The binding site on the heterocyst frequency control protein PatD from Cyanophyceae poses a mixed chemical problem. Methionine, leucine and tyrosine side chains lie among arginines and a lysine, with an acidic loop to one side, so a binder must cover nonpolar surface while accommodating both kinds of charge. All structures and binding effects described here were computed, and none was measured.

Target sequence: MSIDAFRQSYAALHQQLEQFQAIAVQDDPQWMRTSFARIQQDFQQIVQQFDAIDLPHPIPACQTEISKQLRLLGMDVMYLQAARLSTTADNRRSQLLDRVEMLKGFCETVLSAISAEPT

Starting binder sequence: MSRRRRSRRRRRKIRIKIYSLLEIIEEAKKQFRTMDPEDKPDNKDYVSEFIRELRLEIRRLLQ

This is the structural model for those sequences.
Amino acid sequence: MSIDAFRQSYAALHQQLEQFQAIAVQDDPQWMRTSFARIQQDFQQIVQQFDAIDLPHPIPACQTEISKQLRLLGMDVMYLQAARLSTTADNRRSQLLDRVEMLKGFCETVLSAISAEPT
Amino acid sequence: MSRRRRSRRRRRKIRIKIYSLLEIIEEAKKQFRTMDPEDKPDNKDYVSEFIRELRLEIRRLLQ
């Protein structure tokens, strides 16, 4: 088990969330679905790869929240694609972007918690 | 770690996951309920399947 590999995985996840955010602003449905699927896969790999260790607070709580919010982000993507009215689409996109900011915040909390560990 | 401590920790993780899945189901219901009526027909099957899959996941965790 490597703390550097864990850190790199969360830094990559954070970067992918930033890329997804940019794609969502440009309203490209196929790119959004592809980017979301990769984010989901990468998070699942983090959880599986590091499941055997006791992670310090607040990391386990952050991972529970990331899991929940990714499920809801998947629902946001589908609602945005189904929106018929431009005002509905704008509202759905705003909600989606708020959730991405929340997810980035949880990743940042995890990364800060890793950096606070002594040598 | 003792078998008893490991067993309690596993049961706690399962409970946390079930509560999280229930929260997702309730949020999905709330979002559909507050959805513009013109959008509801196009999303009904998706929301039903989304919730159904989460309920199956809960059922598996209870086994």

The 63-residue minibinder laid two helices across the target's K68, R71, L72, M75, M78 and Y79, with salt bridges extending to D54 and R84. A script chose the mutations, and each mutant was compared with the parent, the best design at that point.

## Mutant 1: D39E

D39, in the binder's second helix, only grazed the target's A82, A83, R84 and T88. D39E likely favored complex formation. The glutamate lay against T88, hydrogen-bonded to it and formed a salt bridge with the target's R92. Its extra methylene presumably brought the carboxylate within reach of these partners. This mutant became the parent.

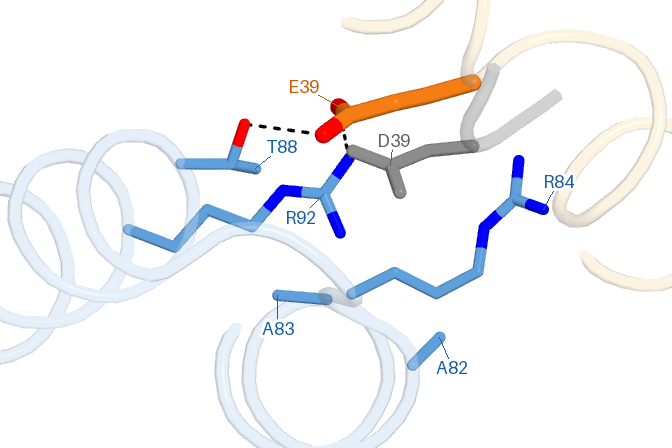
D39E with the target's A82, A83, R84, T88 and R92, showing the old side chain in gray, the new one in orange and target residues in blue. Here and below, any dashes link polar atoms that lie close in one sampled model; the text goes by what most predictions agree on, which may be fewer bonds.

## Mutant 2: L21E

L21, in the binder's first helix, made marginal contact with the target's R71. The effect of L21E on target binding was a probable severe impairment. The mutant could not be placed reliably on the target. Although glutamate can pair with arginine, the leucine may have been needed for nonpolar packing at the edge of the interface or within the binder.

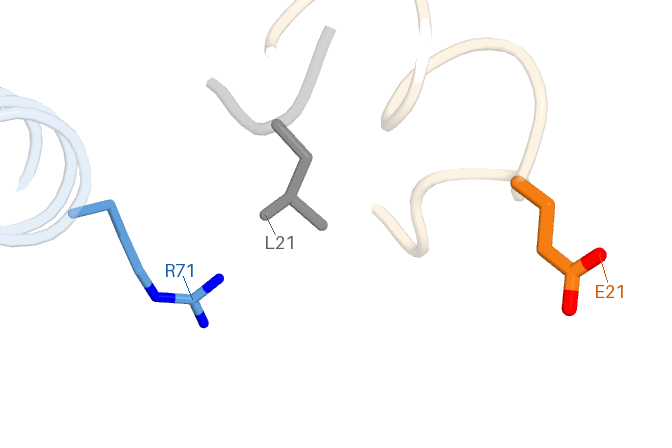
L21E overlaid on the parent's pose, with the target's R71.

## Mutant 3: E39L

The parent's E39 engaged the target's T88 and R92. In the model, E39L appeared to impair binding greatly. Leucine still rested against T88 but could form neither the hydrogen bond nor the salt bridge, suggesting that the value of this position lay in its polar interactions.

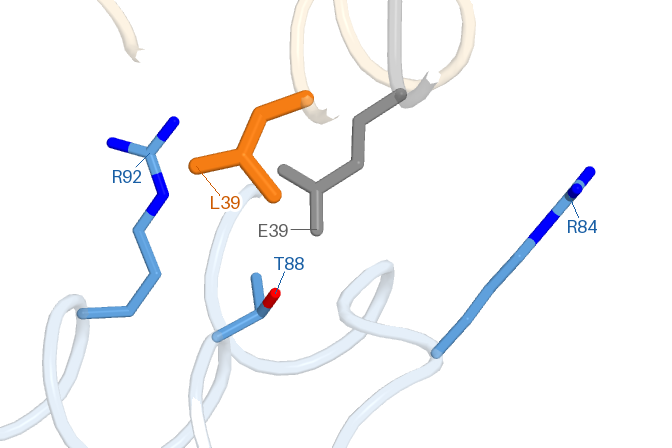
E39L with the target's R84, T88 and R92.

## Mutant 4: L54D

L54, in the binder's second helix, brushed the target's R71. When it came to L54D, predicted binding became far worse. No dependable binding arrangement emerged. As at position 21, an acid was a poor substitute for a leucine near R71, perhaps because it removed nonpolar packing; aspartate also tends to destabilize helices.

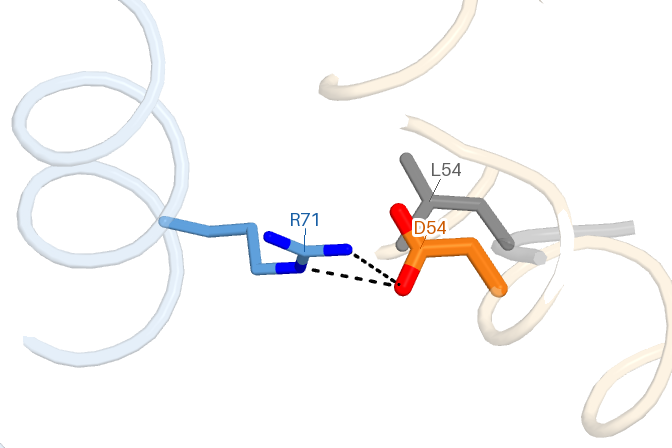
L54D with the target's R71.

## Mutant 5: E39P

Proline was next to replace binder E39, the partner of the target's T88 and R92. E39P likely disfavored complex formation. P39 had no lasting target contact, and the interface rearranged. Binder Q31 gained a hydrogen bond to R99 and F32 met M75 and D76, while binder A28, D42 and N43 lost their contacts with M75, R84 and Y79, respectively. Loss of the carboxylate was again a plausible cause, and the new contacts may explain why proline cost less than leucine.

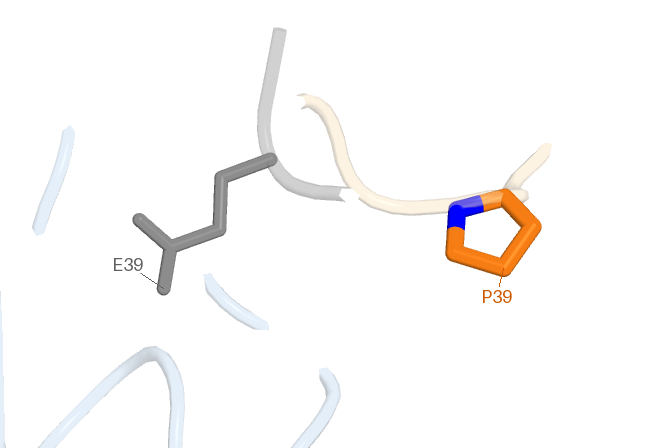
E39P, with the parent binder overlaid on the mutant's pose and no target residue near enough to draw.

## Mutant 6: M1P

M1, at the binder's amino terminus, lightly touched the target's D54. For target binding, M1P was a probable wash. Proline made no persistent contact, so the original one presumably contributed little. The parent was retained.

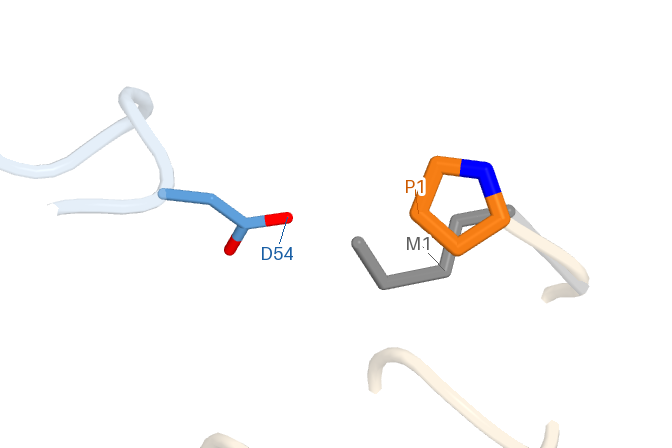
M1P with the target's D54.

## Mutant 7: I24V

I24, in the binder's first helix, sat against the target's K68, R71 and L72. I24V appeared to improve predicted binding. Valine kept the same partners, while binder S20 gained contact with K68, and binder L21 and L54 settled against R71. Removing one carbon may have let the helices seat more closely. The mutation was carried forward alongside D39E.

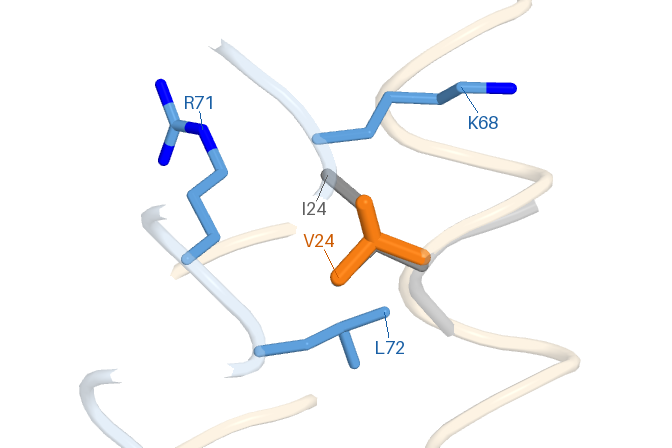
I24V with the target's K68, R71 and L72.

## Mutant 8: D42A

D42, in the binder's second helix, lay against the target's R84 and formed a salt bridge with it. With D42A, computed binding stayed about where it was. Alanine had no stable target contact, and binder S20 and E23 no longer packed against K68. The R84 bridge thus seemed dispensable, possibly because exposed ion pairs compete with water. The parent kept D42.

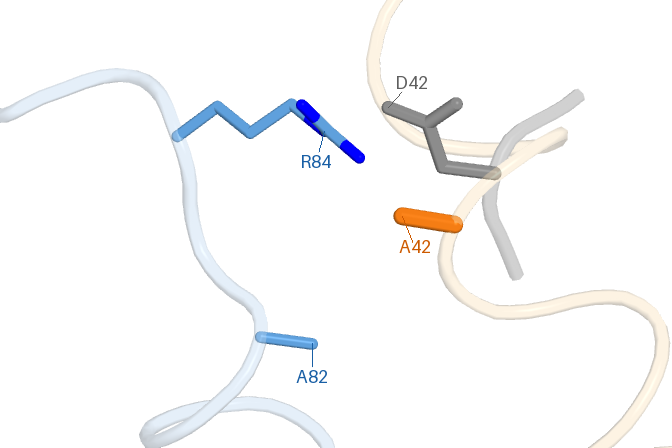
D42A with the target's A82 and R84.

## Mutant 9: F50D

F50, in the binder's second helix, covered the target's R71 and M75. F50D likely disfavored complex formation strongly. Aspartate retained contact with M75 alone, and the target's Y79 exchanged binder N43 for P41. A small charged group probably could not replace a ring suited to both methionine and the flat guanidinium group of arginine.

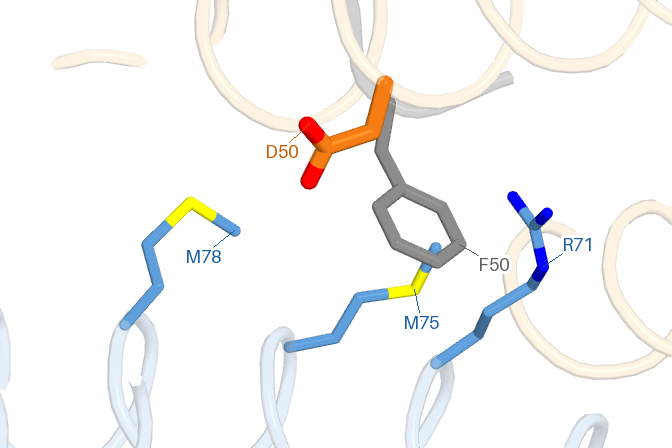
F50D with the target's R71, M75 and M78.

## Mutant 10: F50L

The same binder phenylalanine, spanning the target's R71 and M75, was changed to leucine. The result of F50L for binding was a probable major impairment. Leucine only skimmed R71 and lost M75. Binder E39 gained contacts with R84 and L85, including a hydrogen bond to the L85 backbone, but binder S20, D42 and V47 lost theirs with K68, R84 and Y79, respectively. Together, the substitutions at position 50 suggested that hydrophobicity was insufficient without the ring's size or shape.

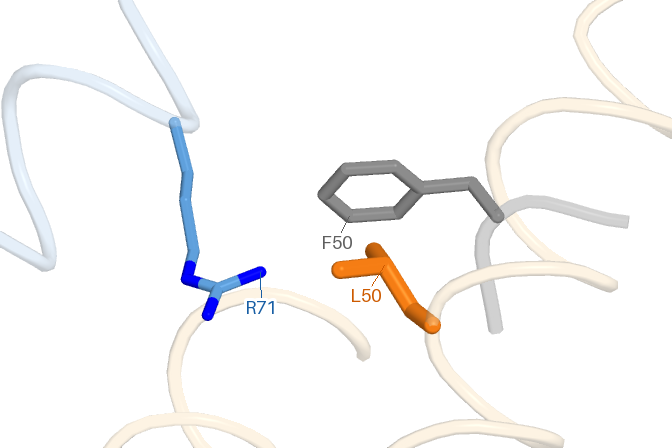
F50L, with the parent binder overlaid on the mutant's pose and the target's R71 drawn.

## Mutant 11: R9K

R9, in the binder's first helix, formed a salt bridge with the target's D54 and hydrogen bonds to the backbone of D51 and I53. R9K appeared to have essentially no effect on modelled binding. Lysine preserved the bridge, although the hydrogen bonds were lost, as was the packing of binder E23 against target K68. Positive charge seemed sufficient here. The parent kept R9.

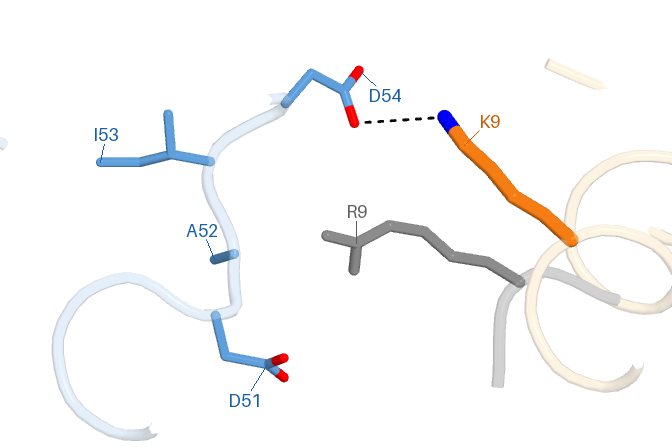
R9K with the target's D51, A52, I53 and D54.

## Mutant 12: Y46K

Y46, in the binder's second helix, rested on the target's M78. When it came to Y46K, predicted binding got better. Lysine also lay against M78, presumably through its methylene chain. The contacts did not explain the gain, but the ring was apparently unnecessary. The parent now carried I24V/D39E/Y46K.

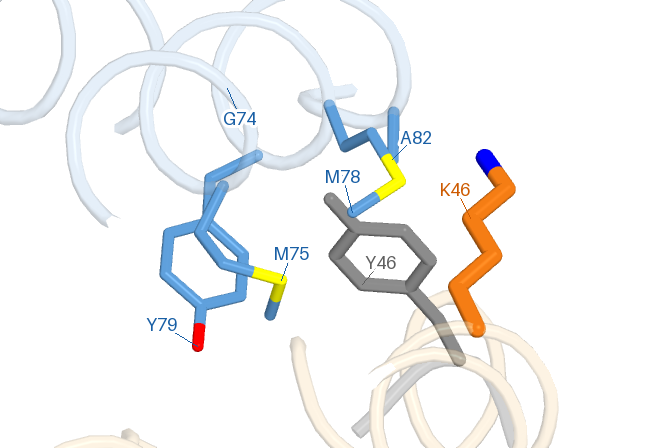
Y46K with the target's G74, M75, M78, Y79 and A82.

## Mutant 13: L22R

L22, in the binder's first helix, had no consistent contact with the target. L22R likely left complex formation unaffected. Arginine found no regular partner either, as expected for a position outside the interface. The mutation was not retained.

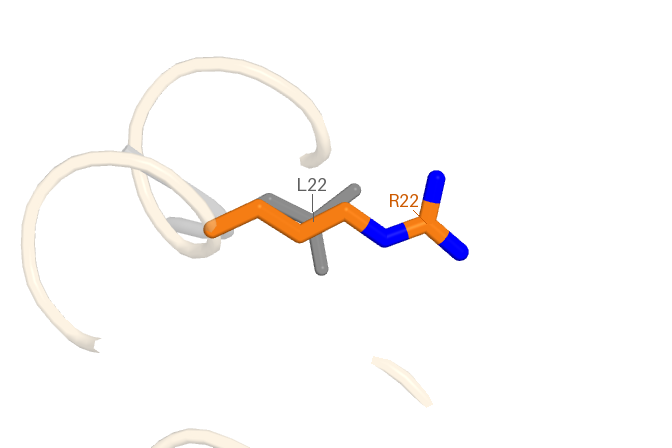
L22R, with no target residue near enough to draw.

## Mutant 14: R9A

In the current parent, binder R9 lay against the target's D54 and paired with its charge. For target binding, R9A was a probable impairment. Alanine made no sustained contact, and binder K13 lost its salt bridge and backbone hydrogen bond to target D51, although binder Q31 gained packing against Y79. Since lysine had been tolerated, a long cationic side chain probably helped hold this end of the helix to the acidic loop.

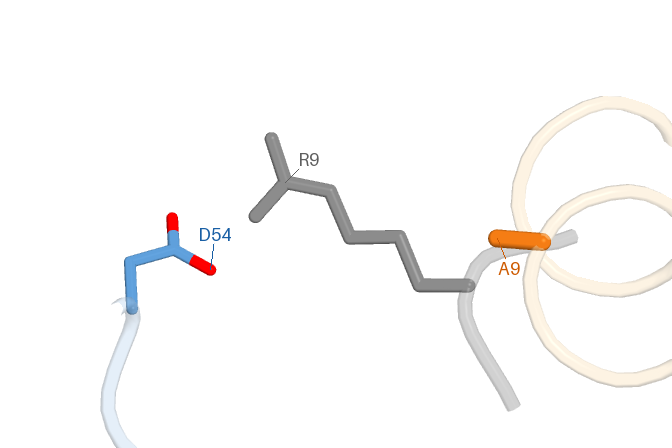
R9A with the target's D54.

## Mutant 15: V24W

The parent's V24 nestled among the target's K68, R71 and L72. V24W appeared to impair modelled binding severely. The mutant's position on the target was left uncertain. The indole was probably too bulky for a space in which valine had been preferred even to isoleucine.

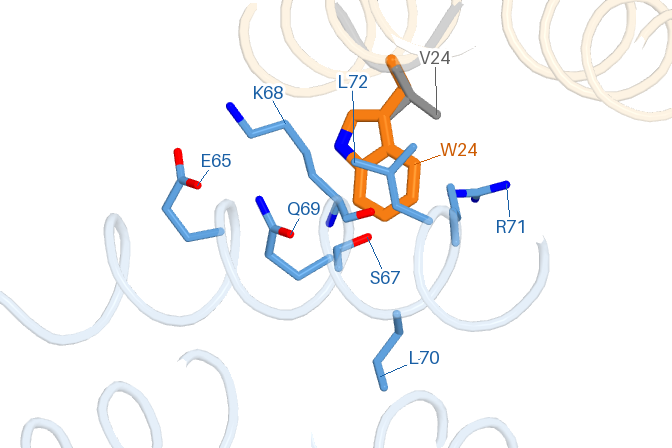
V24W overlaid on the parent's pose, with the target's E65, S67, K68, Q69, L70, R71 and L72.

## Mutant 16: N43F

N43, in the binder's second helix, abutted the target's Y79. With N43F, computed binding became much worse. No credible bound geometry was obtained. Aromatic rings can stack, but phenylalanine may have crowded a tyrosine already flanked by binder M35 and V47.

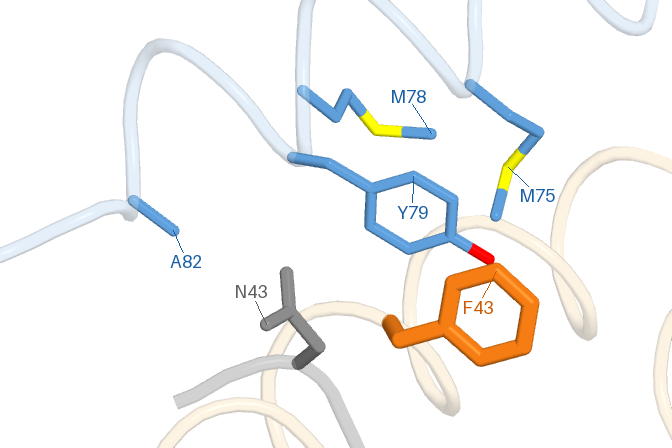
N43F overlaid on the parent's pose, with the target's M75, M78, Y79 and A82.

## Final design and site preferences

The best design was I24V/D39E/Y46K. Its interface was modelled with confidence, and it was predicted to bind far better than the starting design.

Final binder sequence: MSRRRRSRRRRRKIRIKIYSLLEVIEEAKKQFRTMDPEEKPDNKDKVSEFIRELRLEIRRLLQ

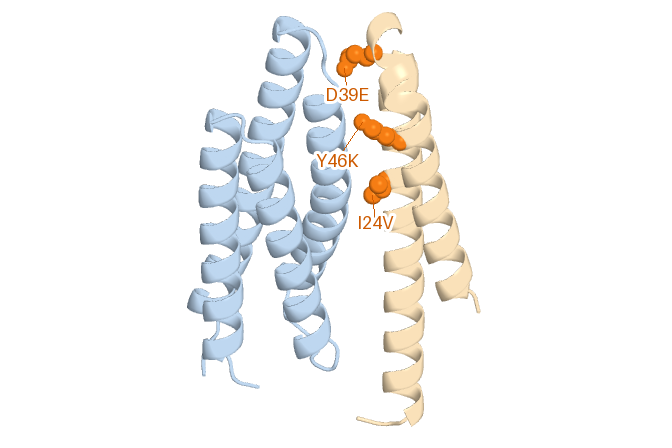
The final complex, with the target in pale blue, the binder in pale orange and side chains that differ from the start as orange spheres.

The predictions favored a closely fitted nonpolar center. On the binder, this meant an aromatic ring at 50 over the target's R71 and M75, a small branched residue at 24 against K68, R71 and L72, and leucines at 21 and 54 beside R71. Near the target's Y79, binder position 43 did better with a compact asparagine, while at 46 lysine was preferred to tyrosine against M78.

At the edges, the predictions favored complementary charges with enough reach: glutamate at binder position 39 for the target's T88 and R92, and arginine or lysine at 9 for D54. Binder positions 1, 22 and 42 tolerated the substitutions tested. The changes to avoid, by these calculations, were large aromatics at 24 or 43, acids at 21, 50 or 54, leucine in place of the ring at 50, and removal of the charge at 9 or 39.